Interviewer: Exposed aromatic rings favor being covered, while charged side chains give up their water reluctantly unless they find a partner. This site on MORN repeat-containing protein 5, from Emiliania huxleyi, has both, and a nanobody has to accommodate them together.

The target sequence is: GERNEAGEAEGRGVCRYPDGAVYDGEWKADKKEGRGVYRFADGVVDSCFYKQSAPVGEGVRWLADGQRAWRLRNWHRVEEISLEEARQTAERLGLPLPSPLPGA

The starting nanobody is: EVQLVESGGGLVQAGGSLRLSCAASGFTSRFYMDYWYRQAPGKQRVVVASINREGSTYYSNSVKGRFTISRDNAKNTVYLQMNSLKPEDTAVYYCARDELYYGRLRDHWGQGTQVTVSS

A model of the two together, with the target as the first chain:
Amino acid sequence: GERNEAGEAEGRGVCRYPDGAVYDGEWKADKKEGRGVYRFADGVVDSCFYKQSAPVGEGVRWLADGQRAWRLRNWHRVEEISLEEARQTAERLGLPLPSPLPGA
Amino acid sequence: EVQLVESGGGLVQAGGSLRLSCAASGFTSRFYMDYWYRQAPGKQRVVVASINREGSTYYSNSVKGRFTISRDNAKNTVYLQMNSLKPEDTAVYYCARDELYYGRLRDHWGQGTQVTVSS
């Protein structure tokens, strides 16, 4: 896998990728594991659960325009939702909210 | 240049079946998700089903149990098998691909194929 600056990752950590993407979240044995926020280079942001670096389960995607969001399931886009519903969904699932939100 | 080309639409009686195909060409990314959307007259375009490269699938509740999405990686083609069709399935069906391309998520869309289910 891609090398990160935290060494062997365990617990909470940030990985900054060469293509400009950033993961900020939980780790286990150098793999994304648990809750995390993935900010794509174009400003799209995902908050979801990870297992062995794969996004799993329910999640939320904020689009780069700061106006639209999607509910996710195993990284599949399921349903477009409002920004308020996105916040509520992340809170219900115990997922971190991105800071700052896209478009700000 | 990338392309998505749908085929297999047509007129079918209620209770019948159709199989849609979406041939993808020119794509180089190995990280992507394929979707079937549909748009009925006067309605918004909605997700019907999706599949990733590894075969993980999602179905909307309205088609679960009746439609099956699948892929043939050797042909770079995604299929939608539509069984037990109902008049409310009448729509233009679109193939779409989200891909990771140099750190960006990019949408690609086909031109659509009409499915008409008569009573």
């Amino acid at each position: 896998g891609e090398r990160n600056e935290a060494g062997e990752a365990e617990g909470r950590g940030v990985c900054r990728y060469p293509d400009g993407a950033v993961y900020d979240g939980e780790w286990k044995a150098d793999k994304k594991e648990g809750r995390g926020v993935y900010r794509f280079a174009d400003g799209v942001v995902d908050s979801c659960f990870y297992k062995q670096s794969a996004p799993v389960g329910e999640g939320v995607r904020w689009l780069a325009d700061g106006q639209r969001a999607w509910r996710l399931r195993n990284w599949h886009r399921v349903e477009e939702i409002s920004l308020e519903e996105a916040r509520q969904t992340a809170e219900r699932l115990g997922l971190p909210l991105p800071s700052p939100l896209p478009g700000a | 240049e990338v392309q998505l080309v749908e085929s297999g639409g047509g007129l079918v009686q209620a209770g019948g079946s159709l199989r849609l195909s979406c041939a993808a060409s020119g794509f180089t990314s190995r990280f992507y998700m394929d979707y079937w959307y549909r748009q009925a007259p006067g309605k918004q375009r909605v997700v019907v089903a999706s599949i990733n490269r590894e075969g993980s699938t999602y179905y909307s509740n309205s088609v679960k149990g009746r439609f099956t999405i699948s892929r043939d990686n050797a042909k770079n083609t995604v299929y939608l098998q539509m069984n037990s069709l109902k008049p409310e399935d009448t729509a233009v069906y679109y193939c779409a691909r989200d891909e990771l391309y140099y750190g960006r998520l990019r949408d690609h869309w086909g031109q659509g194929t009409q499915v008409t289910v008569s009573s």

What kind of evidence do we have?

Designer: Every structure and binding outcome here is computed, with no affinity measurement behind it. The starting design, which has no reliably modelled position on the target, is our first reference. Each round makes one replacement in the reference, and only a variant that ranks higher takes over that role. Numbering runs sequentially along each chain, without an antibody scheme.

Interviewer: Does R104H, in the binder's CDR3 loop, cost us anything in binding to the target?

Designer: Yes, some predicted binding is lost. A long, positively charged side chain becomes a shorter, mostly neutral ring. Reach or charge may matter, but neither version settles convincingly on the target, so no particular contact can be blamed. R104 stays.

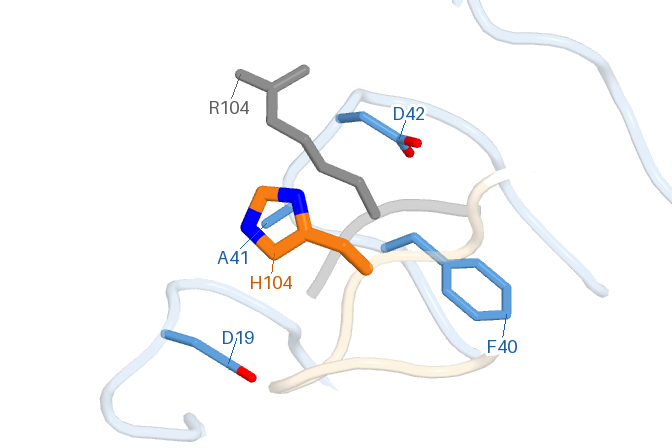
R104H is shown with the old side chain in gray, the new one in orange, and target residues D19, F40, A41 and D42 in blue. These views use one predicted model apiece and draw its polar contacts as dashes; some don't hold up in repeat predictions, and the text doesn't count them.

Interviewer: Would the T57A variant, changed in CDR2, bind more weakly than the reference, or more strongly?

Designer: Probably neither; the predictions are roughly equal. Alanine gives up threonine's hydroxyl and branching, which suggests that neither adds much in this background. The placement is uncertain before and after, and we keep T57.

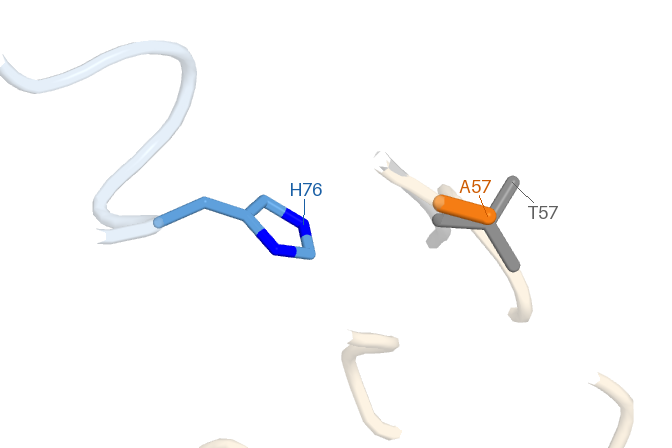
The binder's T57A replacement is shown with target residue H76.

Interviewer: Does the nanobody bind better with Y35D in CDR1?

Designer: No, it is predicted to bind worse. A broad aromatic side chain becomes a small carboxylate, which is costly to take out of water. That could be the reason, though there is no dependable complex to check it against. Y35 is retained.

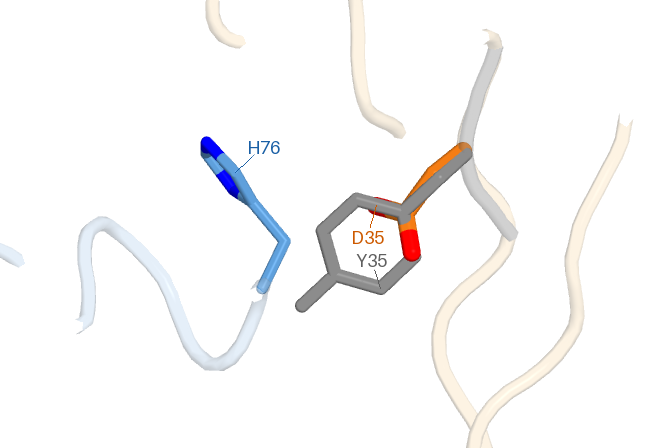
Y35D is shown with target H76, with the old binder laid onto the new pose.

Interviewer: True or false: S50R, in CDR2, strengthens binding to the target.

Designer: False; computed binding gets weaker. Arginine is much longer than serine and brings a charge that needs water or a partner. The position may prefer a compact polar group, but both models are too uncertain to show it. We stay with S50.

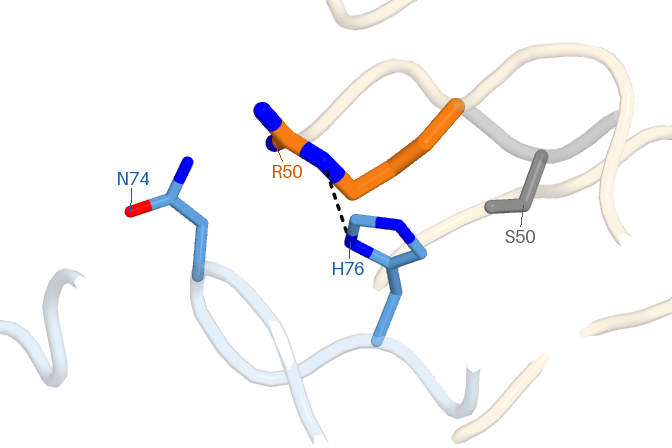
S50R appears with target residues N74 and H76.

Interviewer: Is there a binding cost to M33W in CDR1?

Designer: Yes, binding is expected to drop. Methionine can bend around its neighbors, whereas tryptophan needs room for a rigid double ring. I would suspect the added bulk, although neither design docks clearly enough to reveal a clash. The reference is unchanged.

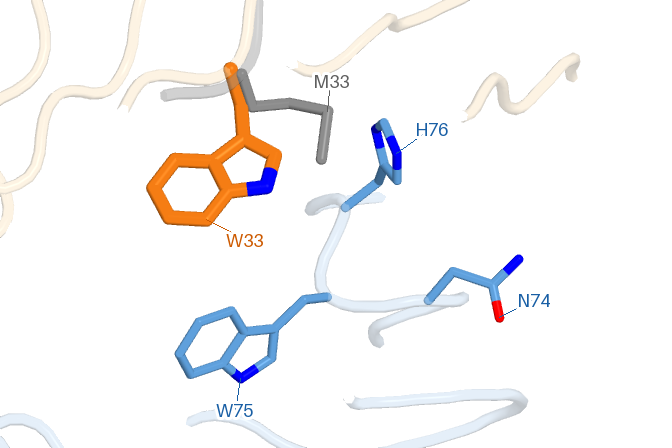
M33W is drawn with N74, W75 and H76 of the target.

Interviewer: Back in CDR2, would S50A bind more weakly than the reference, or more strongly?

Designer: More weakly, most likely, going by the prediction. Alanine stays small and removes only the hydroxyl. Since arginine also ranks lower, I infer that this position favors a short hydrogen-bonding side chain, though these unsettled models identify no partner for it. Serine remains.

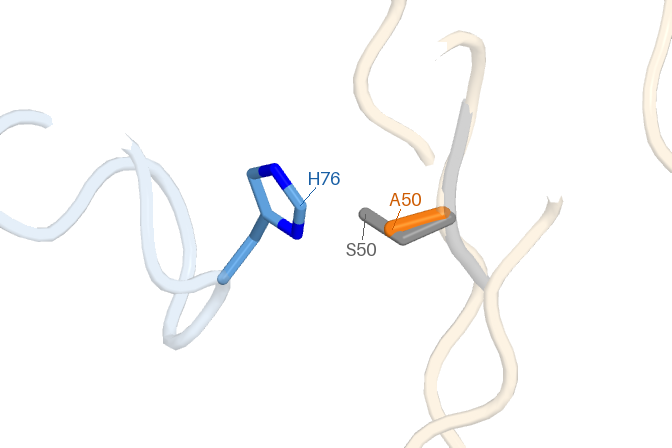
S50A is shown with target H76, with the old binder superimposed on the new pose.

Interviewer: Does G103S, in CDR3, make the nanobody bind better?

Designer: No, predicted binding is about the same. Serine adds a small polar side chain and narrows the backbone shapes open to glycine. With no trustworthy placement for either version, contacts cannot tell us why that makes so little difference. G103 is kept.

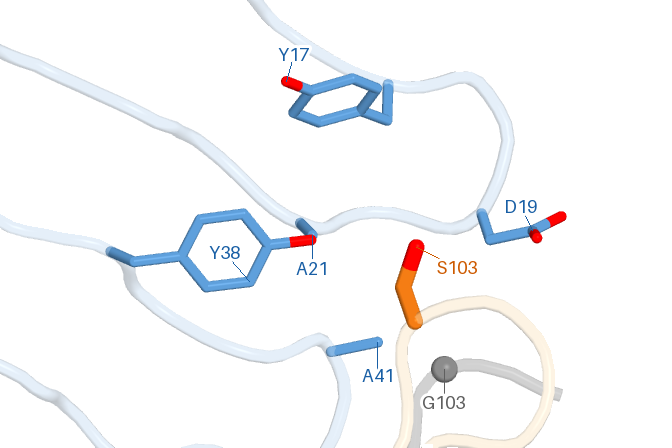
G103S appears with target residues Y17, D19, A21, Y38 and A41.

Interviewer: True or false: the CDR2 replacement S56V strengthens binding.

Designer: False; modelled binding weakens. Valine is hydrophobic and branches close to the backbone, so it often suits an exposed turn less well than serine. That is only a possible explanation, as the binding arrangement remains unresolved. S56 stays.

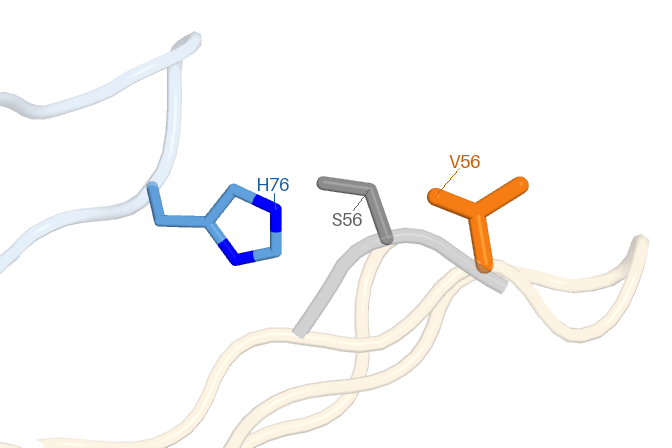
S56V is drawn with the target's H76.

Interviewer: Do we give up any binding with Y35W in CDR1?

Designer: Yes, the prediction shows a loss. Tryptophan keeps the aromatic character but enlarges the ring system and drops the hydroxyl. Taken with Y35D, this suggests that tyrosine's particular shape or chemistry matters, although neither round yields reliable contacts. We keep the tyrosine.

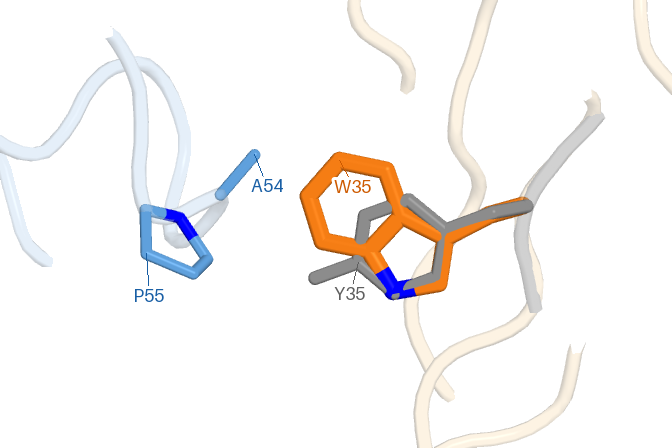
Y35W is shown with target A54 and P55, with the old binder overlaid on the new pose.

Interviewer: Would M33V, also in CDR1, bind more weakly than the reference, or more strongly?

Designer: Far more strongly, according to the prediction. With methionine the binder has no well-defined placement; with valine it has one, and V33 rests against the target's W75 and H76. Valine offers a compact hydrophobic surface with little flexibility to lose on binding. It plausibly lets those rings approach more closely than the longer methionine or bulkier tryptophan allows. The M33V variant becomes the reference.

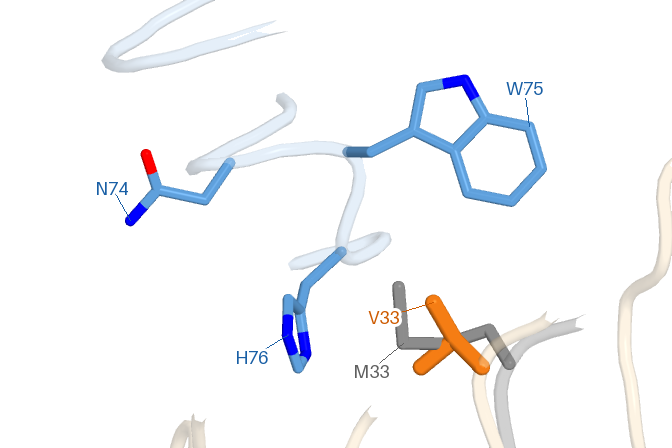
M33V appears with target residues N74, W75 and H76.

Interviewer: Does that new reference bind better with L105W in CDR3?

Designer: No, it is predicted to bind far worse. The binder's L105 nestles among the target's F40, V44, R61 and W75, and with tryptophan the complex loses its clear arrangement altogether. Leucine seems to match a largely hydrophobic space that cannot take a double ring. Extra hydrophobic surface is useful only where it fits, and L105 stays.

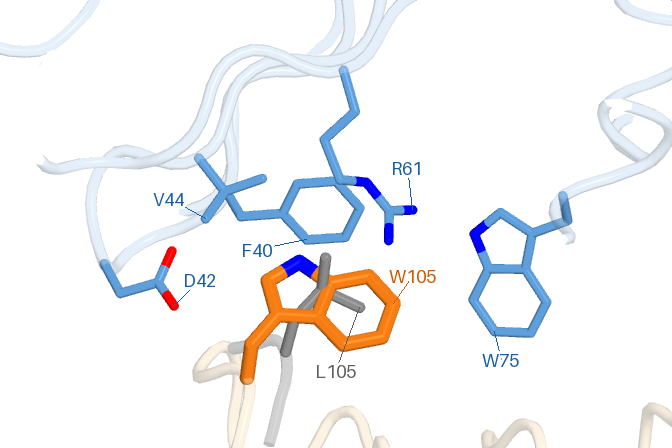
L105W is drawn with target residues F40, D42, V44, R61 and W75.

Interviewer: True or false: D98E, in CDR3, strengthens binding.

Designer: True, predicted binding improves. Both acids form salt bridges with the target's R61 and R77, and both lie against R77, so the contacts alone do not explain the gain. Glutamate is one methylene longer and may reach the two arginines with better geometry or less strain. D98E joins M33V in the reference.

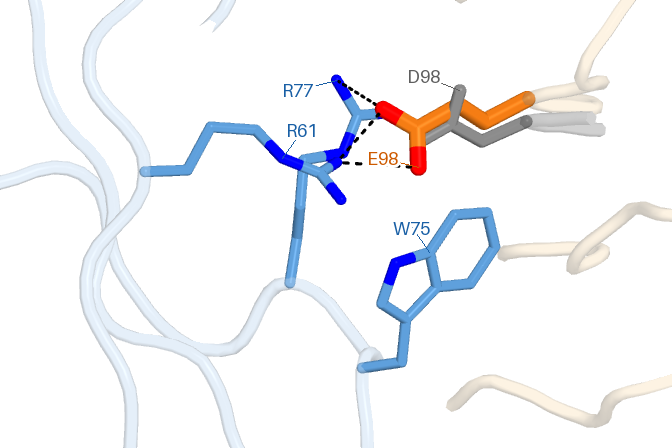
D98E is shown with R61, W75 and R77 of the target.

Interviewer: Does Y102G, further along CDR3, cost us any binding?

Designer: No cost; computed binding holds. The binder's Y102 only grazes the target's D19 and A41, and glycine does likewise. If a whole ring can go without penalty, it is probably doing little at the interface. There is no gain either, so Y102 remains.

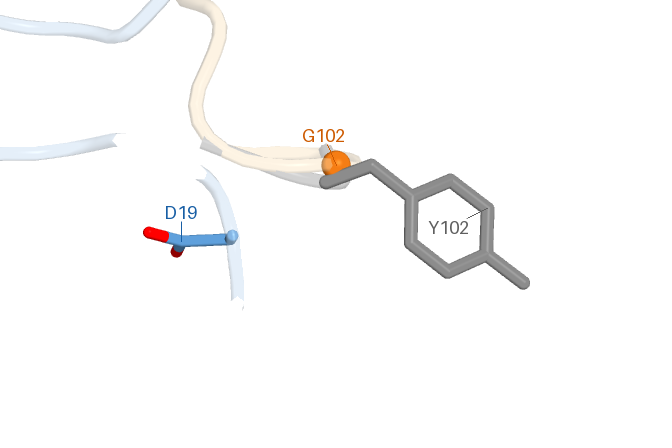
Y102G appears with target residue D19.

Interviewer: Would Y102D bind more weakly than the reference, or more strongly?

Designer: Probably neither; the two are predicted to be roughly equal. One might expect repulsion from the target's D19, but the new aspartate, like the tyrosine, has only glancing contact with D19 and A41. Its charge may stay surrounded by water. The replacement is not carried forward.

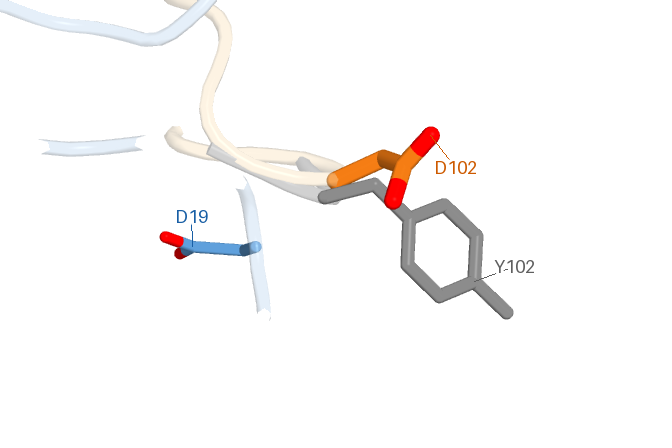
Y102D is drawn with the target's D19.

Interviewer: Does the nanobody bind better with F31I in CDR1?

Designer: Yes, it is expected to bind better. F31 makes no consistent contact with the target, whereas I31 sits against the target's W75, a ring that the binder's V33 also touches. The smaller, branched side chain seems better shaped to meet that ring from this position. The reference now carries F31I+M33V+D98E.

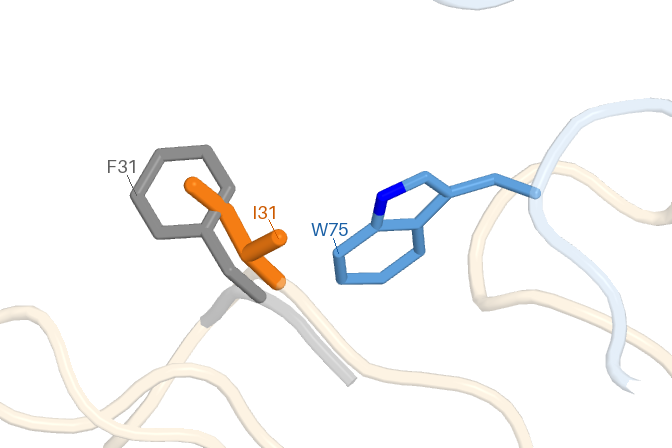
F31I is shown with target residue W75.

Interviewer: True or false: Y35P, in CDR1, strengthens binding.

Designer: False; predicted binding gets much weaker. In the reference, Y35 hydrogen-bonds to the backbone of the target's R77 and also lies against that residue. Proline keeps no lasting contact with the target. Elsewhere, the binder's framework residue V47 loses touch with the target's W70, while the binder's L105 gains contact with the target's V44. Proline restricts the backbone and lacks an amide hydrogen, so it may distort the local structure as well as removing the ring and hydroxyl. Y35 stays.

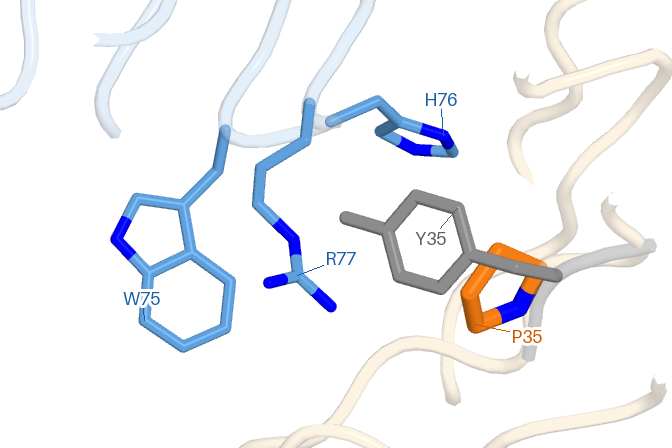
Y35P appears with target residues W75, H76 and R77.

Interviewer: Does Y102H, in CDR3, cost anything in binding?

Designer: No, modelled binding holds. Histidine brushes the target's D19 and A41 as lightly as tyrosine does. With glycine, aspartate and histidine all comparable to tyrosine, this side chain appears to be peripheral. The reference keeps Y102.

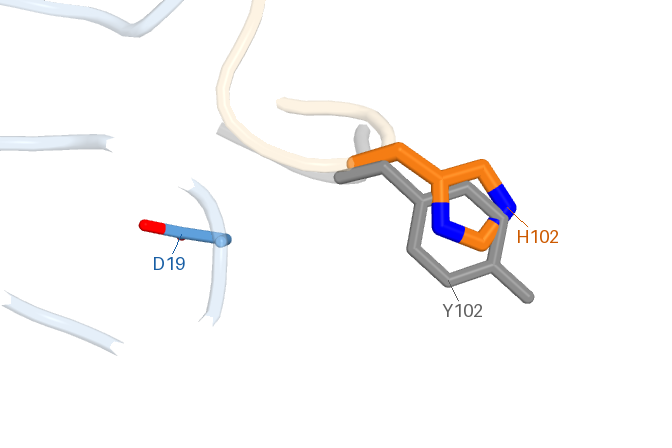
Y102H is shown with D19 of the target.

Interviewer: Which design ranks highest overall?

Designer: It is F31I+M33V+D98E, which has a confidently modelled interface and is predicted to bind far better than the start.

Its sequence is: EVQLVESGGGLVQAGGSLRLSCAASGFTSRIYVDYWYRQAPGKQRVVVASINREGSTYYSNSVKGRFTISRDNAKNTVYLQMNSLKPEDTAVYYCAREELYYGRLRDHWGQGTQVTVSS

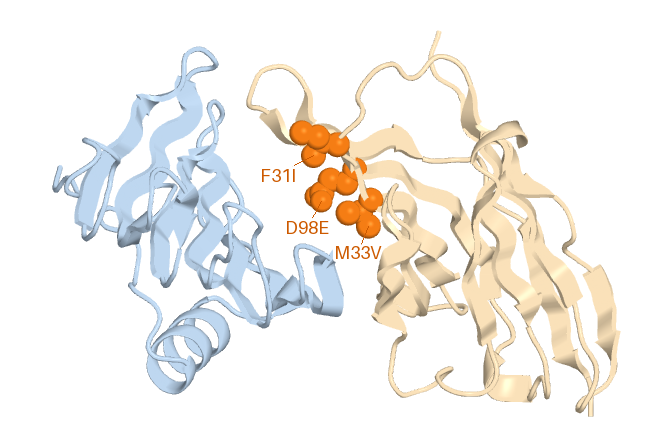
The whole final complex is shown with the target in pale blue, the binder in pale orange, and the side chains that differ from the start as orange spheres.

Interviewer: So what does this target want from a binder?

Designer: The predictions favor branched aliphatic side chains against its rings: the binder's I31 on W75, V33 on W75 and H76, and L105 among F40, R61 and W75. They also favor an acid at binder position 98 to pair with the target's R61 and R77, with glutamate ahead of aspartate. R77 is a hub, making a further salt bridge with the binder's D107 and hydrogen bonds with its Y35 and Y37. Tyrosine at 35 supplies both packing and a hydrogen bond, which may be why it outranks every alternative tried.

Small residues appear to suit the polar contacts. In the final model, the binder's S50 and the backbone of its S56 hydrogen-bond to the target's H76. The backbone of the binder's G103 bonds to target D19 and A41, while the neighboring R104 lies against target D42. Further packing comes from binder L100 on target F40, binder Y58 on target H76 and V78, and framework Y37 and V47 on target W70, though no round tests those positions.

The predictions argue against tryptophan at binder positions 33 and 105, and against giving up Y35, especially for proline. More tentatively, since those comparisons lack a settled complex, they favor keeping S50, S56 and R104. Binder position 102 tolerates varied chemistry, but where the nanobody meets the target's rings, the predictions favor close fit over added bulk.